The target was thioredoxin H2-like isoform X1 from Erigeron canadensis.

Target sequence: MGGWFSRPDDDEDDDQDYKRFHSVSGWQLHFNEFKESDQLMVVFFSARWSDSCFLIQSHFAALASKYPDVDFVKIDVDELKDVKREFNVQAMPTFVFIKRGEEKARIVGVKDDLEKEIKNHI

Starting minibinder: MSIREIELLIYGLARIAKNLDEESRKEFEKRVKEIKELIKEAAKEHDHEHRHEELEELQEKLLKLASFLRRKLKKRQ

Backbone model:
Amino acid sequence: MGGWFSRPDDDEDDDQDYKRFHSVSGWQLHFNEFKESDQLMVVFFSARWSDSCFLIQSHFAALASKYPDVDFVKIDVDELKDVKREFNVQAMPTFVFIKRGEEKARIVGVKDDLEKEIKNHI
Amino acid sequence: MSIREIELLIYGLARIAKNLDEESRKEFEKRVKEIKELIKEAAKEHDHEHRHEELEELQEKLLKLASFLRRKLKKRQ
Repeated sequence: MGGWFSRPDDDEDDDQDYKRFHSVSGWQLHFNEFKESDQLMVVFFSARWSDSCFLIQSHFAALASKYPDVDFVKIDVDELKDVKREFNVQAMPTFVFIKRGEEKARIVGVKDDLEKEIKNHI
Repeated sequence: MSIREIELLIYGLARIAKNLDEESRKEFEKRVKEIKELIKEAAKEHDHEHRHEELEELQEKLLKLASFLRRKLKKRQ
């Protein structure tokens, strides 16, 4: 897990209503478990080097608190490169909207309304 | 991106900015003040095309503000 320098930032992320994974296997177990649910999953593909990801981070966290019946997940694309590749993510941020293991929508960048898209799928 | 979303993003950045040193926090607040003045101008704009241009400018300034904040937080590490 190279590239993690900010342990205090990781501790602050532990107080958030979204999930993070530090291994592909942990992500895969969660993804497969969630396939059996009718809940919306919102996957935020994030990169530490991206100003756009940094900008939208607090909004994503606030939405996770506002919609407790939605499964919010943050994926660090440099830590979990295989997951980035699996979803064919080419730009950050990318938000993938999933129900029962199937992608229903995708938002690339910061200009689209993230909350509106959530409402469309709940 | 709407004015409401821009305001929410500013508030999120401001919460993070509390961790900056005093000098950096003053610069952050100065840039926020500039952005808020542009929000007031955009809110008064009745021409939809002109308002879209103002919102695009606000988005660019918001990204620059985020870049500034992120760089300053890295220096504190």

Every structure and binding outcome here was predicted by a computer model, and none was measured in the lab.

## Round 1: L8F/R70L

L8F/R70L yielded a binder predicted to grip the target far less firmly than its parent, the starting design. On the binder's third helix, Arg70 had formed a salt bridge with target Asp51, hydrogen-bonded to the backbone of Arg48 and Trp49, and rested against Trp49 and Phe54. Leucine's side chain cannot make those polar bonds, which may explain why no reliable pose emerged. However, Leu8, which grazed target His59 from the first helix, changed too.

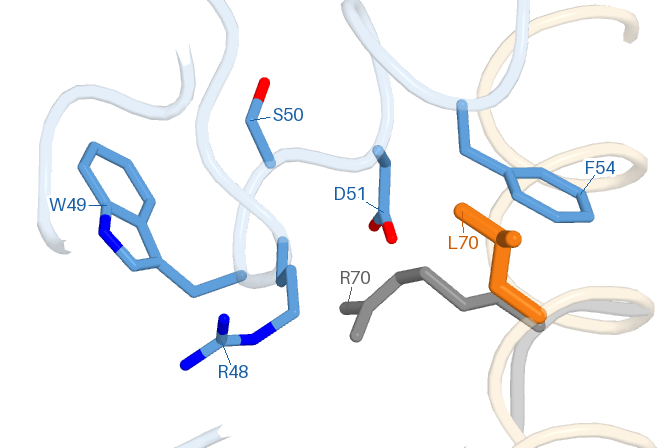
R70L overlaid on the parent's pose near target Arg48, Trp49 and Asp51, with the old side chain gray, the new one orange and target residues blue. Only one of the repeated predictions is pictured each time, with dashes for its possible hydrogen bonds; the text goes by what most predictions agree on, which may be fewer bonds.

## Round 2: E5P/E56I

Against the parent, E5P/E56I likely lost on binding. On the third helix, Ile56 gave up the glutamate's salt bridge to target Lys111. On the first, Pro5 only brushed target Asp113, where Glu5 had packed. Either the missing charge pair or proline's tendency to disturb helices could have been responsible.

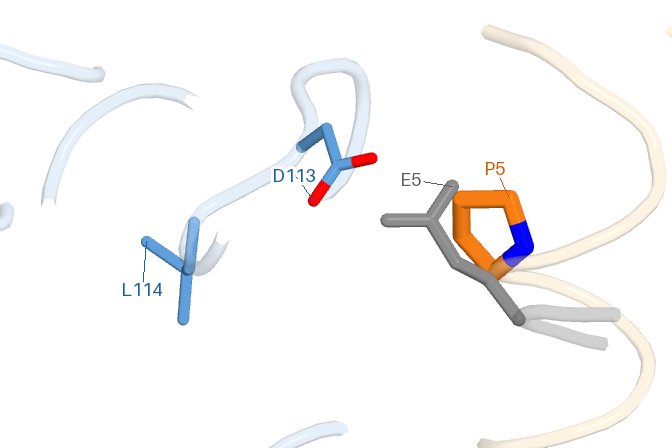
E5P beside target Asp113 and Leu114.

## Round 3: L69R/R70S

L69R/R70S was likely very detrimental to binding relative to the parent. Binder Leu69 and Arg70 had both leaned on target Phe54, and the variant could not be placed with confidence. Plausibly, a charge suited that hydrophobic contact poorly, while serine was too short to replace Arg70's polar bonds.

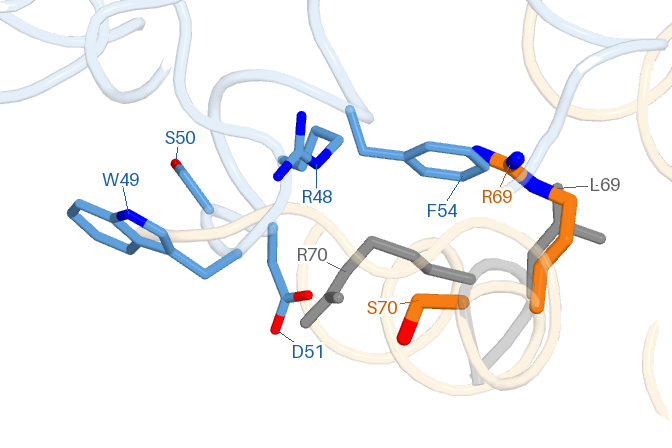
L69R/R70S overlaid on the parent's pose near target Asp51 and Phe54.

## Round 4: L8M/A66I

The computed binding call for L8M/A66I was a large loss. Ala66, on the binder's third helix, had sat against target Leu55, and the variant had no dependable pose. A branched isoleucine may not fit where a methyl group did, though this swap was not tested alone.

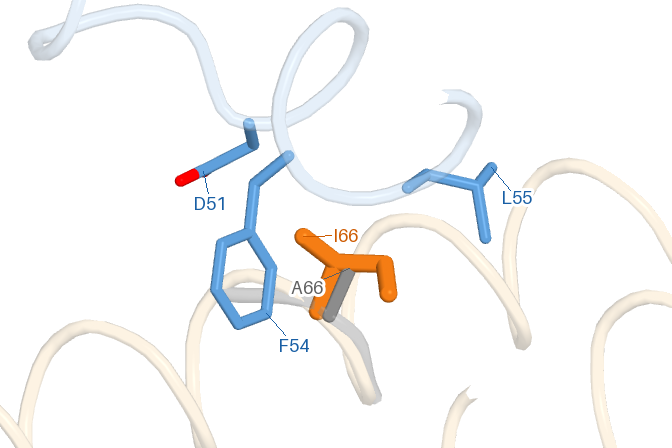
A66I overlaid on the parent's pose near target Asp51, Phe54 and Leu55.

## Round 5: L8E/S67P

According to the prediction, L8E/S67P bound worse than the parent. Binder Glu8 gained a hydrogen bond to target His59 but approached the like-charged Glu115. Binder Pro67 still touched target Asp51 without serine's hydrogen bond, and neighboring Ala66 moved from target Leu55 to Asp51. Charge repulsion and a distorted third helix may both have contributed.

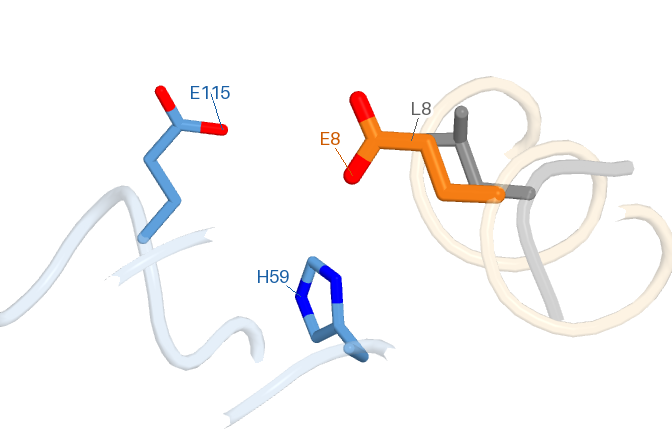
L8E beside target His59 and Glu115.

## Round 6: E5P/L9I

E5P/L9I produced a binder expected to hold the target much less firmly than the parent. Leu9, on the first helix, had nestled against target Leu55, Ile56 and His59, and now no convincing pose remained. Since the earlier Pro5 variant had kept a pose, suspicion fell on isoleucine's different branching at position 9.

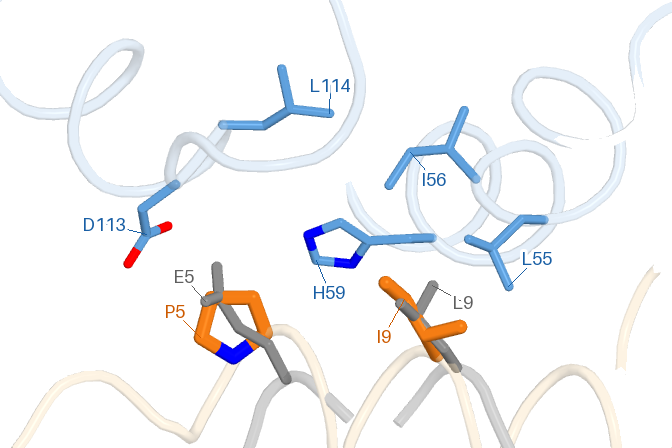
E5P/L9I near target Leu55, Ile56, His59 and Asp113.

## Round 7: Q77K

Q77K likely tied with the parent on binding. The binder's last residue had only skimmed target Phe5 and Ser6, and lysine found no lasting partner. Elsewhere, binder Glu5 gained a hydrogen bond to the target's Leu114 backbone, while Glu56 lost its bridge to target Lys111, hinting that this bridge was dispensable.

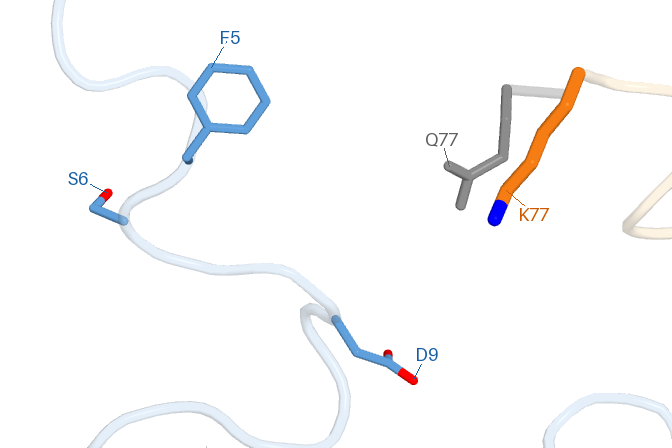
Q77K near target Phe5, Ser6 and Asp9.

## Round 8: L8S/A66M

Relative to the parent, L8S/A66M was likely very harmful to binding. As in round 4, a larger residue replaced binder Ala66 against target Leu55, and the pose became uncertain. Crowding would explain both results, although position 8 changed both times as well.

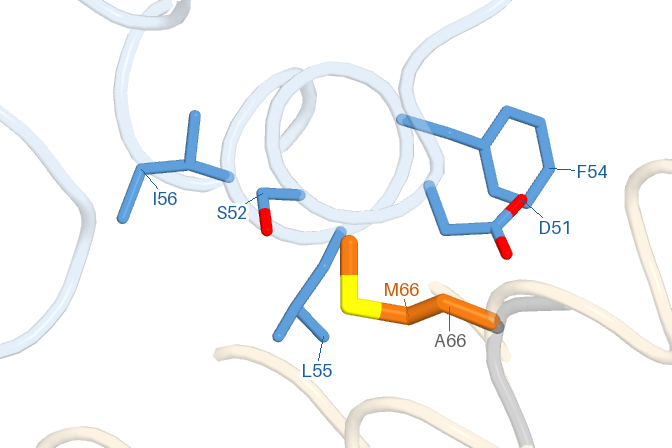
A66M overlaid on the parent's pose near target Ser52, Phe54 and Leu55.

## Round 9: E5D/S67D

For E5D/S67D, the modelled verdict was a large loss of binding. No trustworthy pose was found. Binder Ser67 had hydrogen-bonded to target Asp51, so aspartate there probably set two negative charges together, while binder Asp5 kept an acid at the position facing target Asp113.

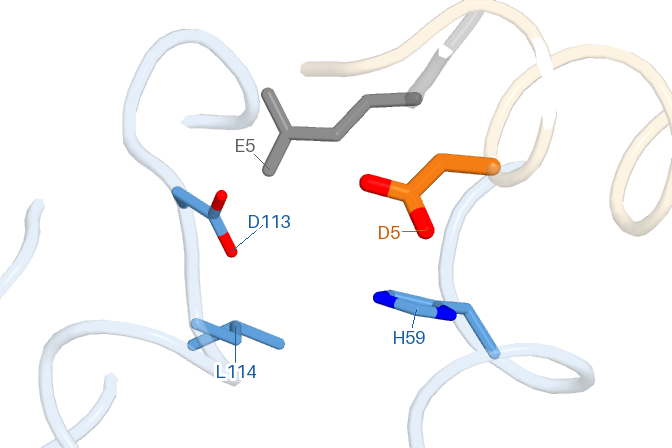
E5D near target His59, Asp113 and Leu114.

## Round 10: E5R

The prediction had E5R binding about as well as the parent. Binder Arg5 removed the like-charge pairing with target Asp113 and hydrogen-bonded to the backbone of Val110, Lys111 and Asp112. But binder Met1 lost its backbone bond to target Lys111, perhaps cancelling the benefit. The starting design remained the parent.

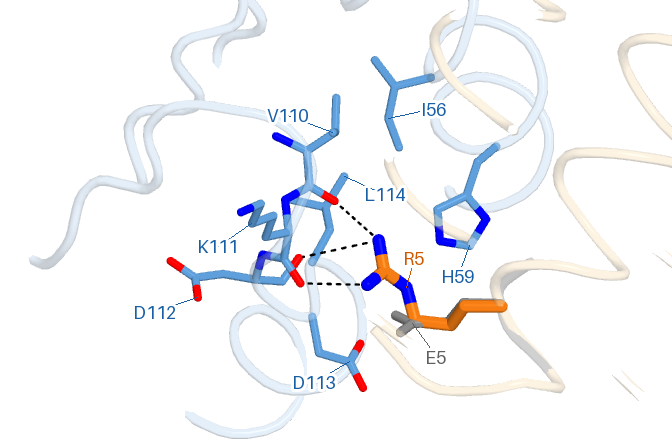
E5R beside target Val110, Lys111, Asp112 and Asp113.

## Round 11: R70K

R70K gave a binder predicted to grip more firmly, and it became the new parent. Binder Lys70 kept the salt bridge to target Asp51, the backbone bonds to Arg48 and Trp49, and the Phe54 contact, while packing against Asp51 instead of Trp49. Binder Glu5 also gained a bond to the target's Leu114 backbone. Lysine's smaller charged tip may simply fit this polar spot better.

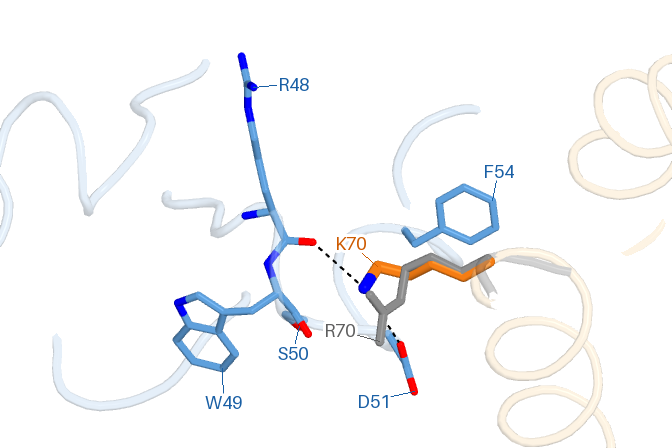
R70K among target Arg48, Trp49, Asp51 and Phe54.

## Round 12: E34D

Against the new parent, E34D was likely a draw on binding and was not kept. Position 34 lay on the binder's second helix, where neither acid made steady contact with the target. Binder Glu5's bond to target Leu114 disappeared at no apparent cost.

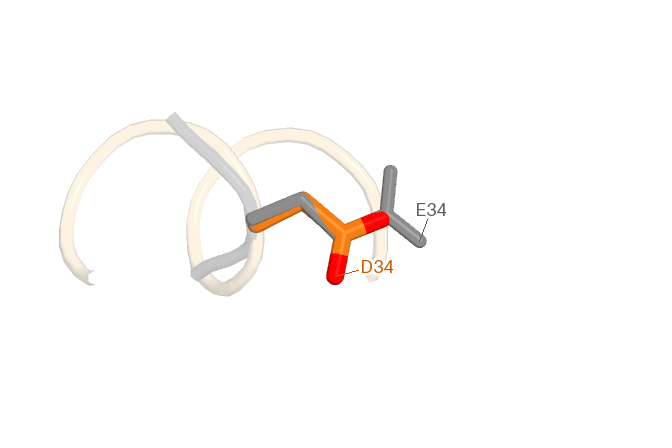
E34D, with no target residue close enough to draw.

## Round 13: I16K

I16K was likely neutral for binding, so the parent stayed. From the first helix, Lys16 lay against target Phe54 as isoleucine had, presumably using the hydrocarbon part of its side chain. Binder Lys70 lost its bond to the target's Trp49 backbone.

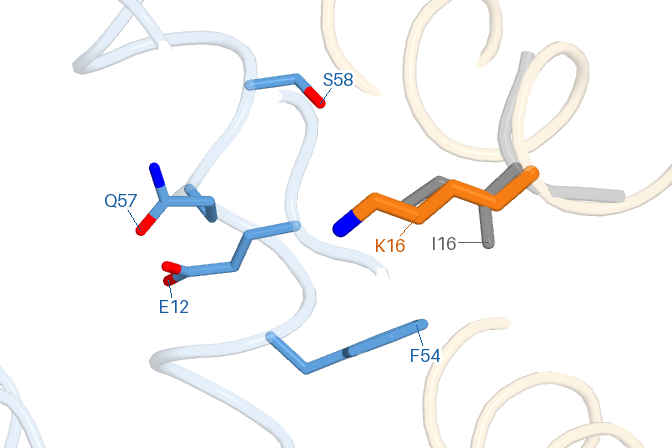
I16K near target Glu12, Phe54 and Ser58.

## Round 14: E5L/I16K

The predicted binding call for E5L/I16K was a gain, and both swaps were carried forward. Binder Leu5 packed against target Lys111 and Asp112, ending the like-charge pairing with Asp113. Binder Ser2 gained hydrogen bonds to target Asp112, while Met1 released target Lys111 and Leu9 left target His59. Lys16 stayed on target Phe54. Because I16K alone had tied, E5L probably drove the gain.

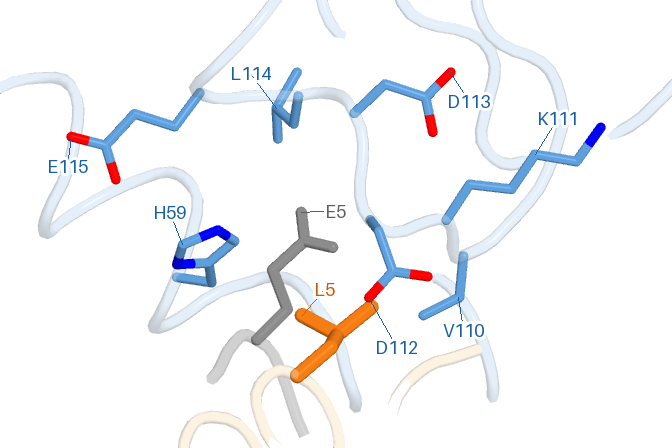
E5L beside target Lys111, Asp112 and Asp113.

## Round 15: L5E/L8M

As modelled, L5E/L8M bound far worse than the parent. The restored binder Glu5 hydrogen-bonded to target His59 but again sat near Asp113. Binder Ser2 lost its bonds to target Asp112, although the old Met1 and Leu9 contacts returned. Binder Met8 only grazed His59, as leucine had, making position 5 the likelier cause.

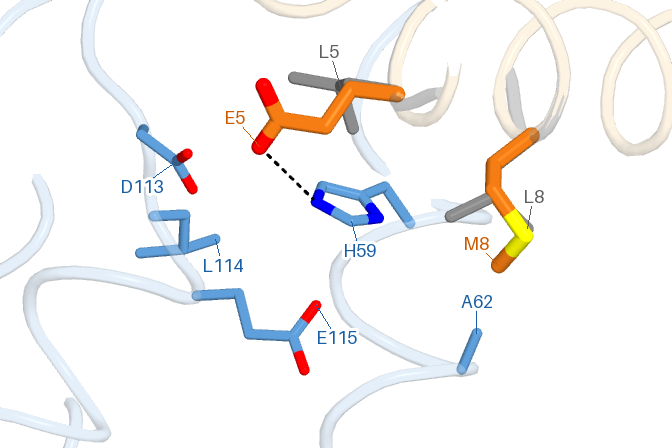
L5E/L8M near target His59 and Asp113, with the parent overlaid on the new pose.

## Round 16: L13I/L69E

L13I/L69E yielded a much weaker predicted grip than the parent's. Leu13, on the first helix, had covered target Phe54 and Leu55, whereas Ile13 merely brushed Ser58. Binder Glu69 and Lys16 also came away from Phe54 as the pose shifted. New contacts, including binder Arg15 against target Ala62, apparently could not make up for the lost hydrophobic packing.

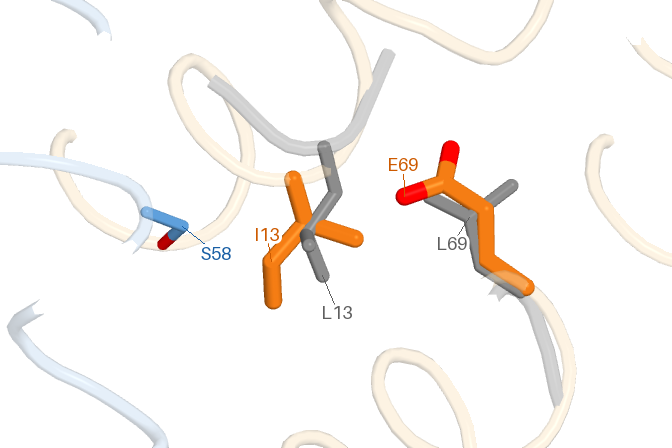
L13I/L69E near target Ser58, with the parent overlaid on the new pose.

## Round 17: L5S/K16N

Against the parent, L5S/K16N likely lost heavily on binding. Binder Ser5 scarcely reached target Asp112, giving up leucine's packing there and on Lys111, while binder Asn16 still met target Phe54. That suggested position 5 needed bulk, though the contacts did not fully explain so large a drop.

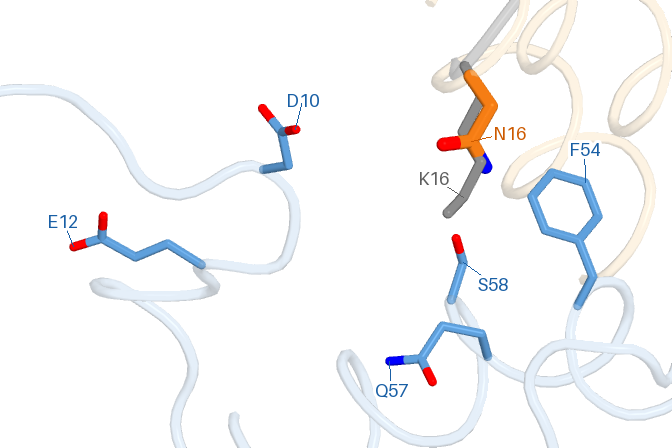
K16N near target Glu12, Phe54 and Gln57.

## Round 18: L8I/K75E

L8I/K75E was likely beneficial for binding, and the variant became the parent. Binder Ile8 settled against target His59, which leucine had barely reached. Position 75, on the third helix, had no steady target contact before or after. Closer packing was the visible explanation, but an effect of the charge reversal could not be excluded.

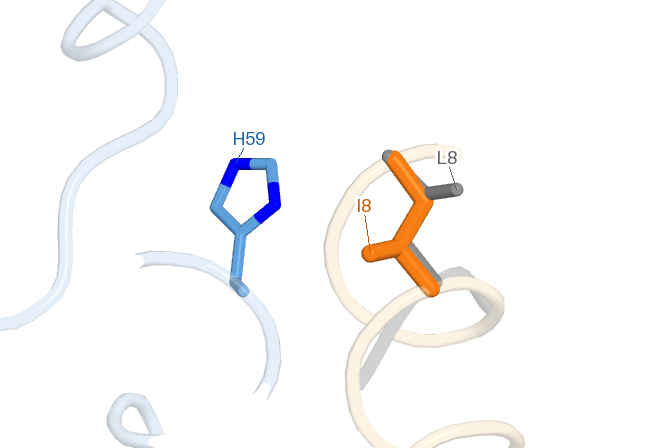
L8I beside target His59.

## Round 19: K16W/K70M

The computed result for K16W/K70M was a loss of binding, and the parent stood. Both new residues touched target Phe54, and binder Leu63 gained contact with target Leu55. Gone were Lys16's salt bridge to target Asp13, seen in this parent, and Lys70's bridge to target Asp51 and bonds to the neighboring backbone. Nonpolar packing seemed a poor substitute.

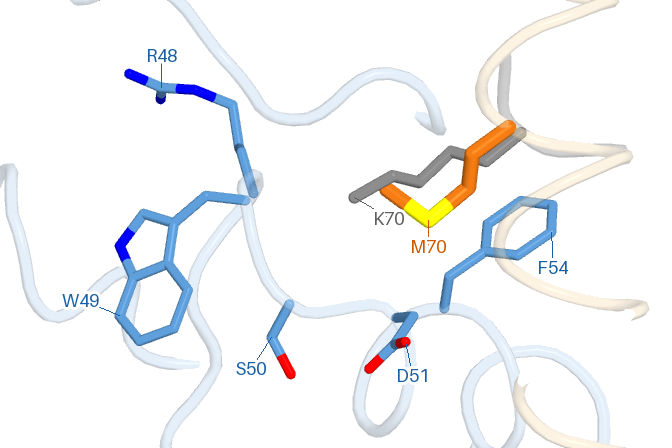
K70M near target Ser50, Asp51 and Phe54.

## What this target wants

The best design came from round 18 and carried E5L/L8I/I16K/R70K/K75E. It had a confidently modelled interface and was predicted to bind far better than the start.

Final sequence: MSIRLIEILIYGLARKAKNLDEESRKEFEKRVKEIKELIKEAAKEHDHEHRHEELEELQEKLLKLASFLKRKLKERQ

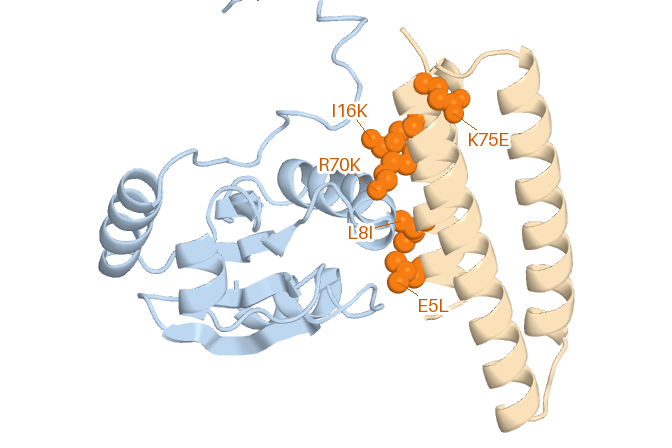
The final complex, with the target pale blue, the binder pale orange and the side chains changed from the start as orange spheres.

The predictions favored a hydrophobic face over target Phe54 and Leu55, built from binder Leu9, Leu13, Leu62, Leu69 and Leu73 around a small Ala66. Beside it, they favored polar partners for target Asp51: serine at binder position 67 and lysine at 70, which also bonded to the target's Arg48 and Trp49 backbone.

On the first helix, leucine did best at position 5, against the target loop from Val110 to Asp112. Ile8 against target His59 and Lys16 by target Phe54 and Asp13 also fitted, though neither was shown to help alone.

The changes to avoid all came from paired swaps, so each remains an inference. The predictions disfavored losing the positive charge at binder position 70, enlarging 66, charging 69, putting isoleucine at 9 or 13, shrinking Leu5 to serine, and placing proline or an acid at 5 or 67.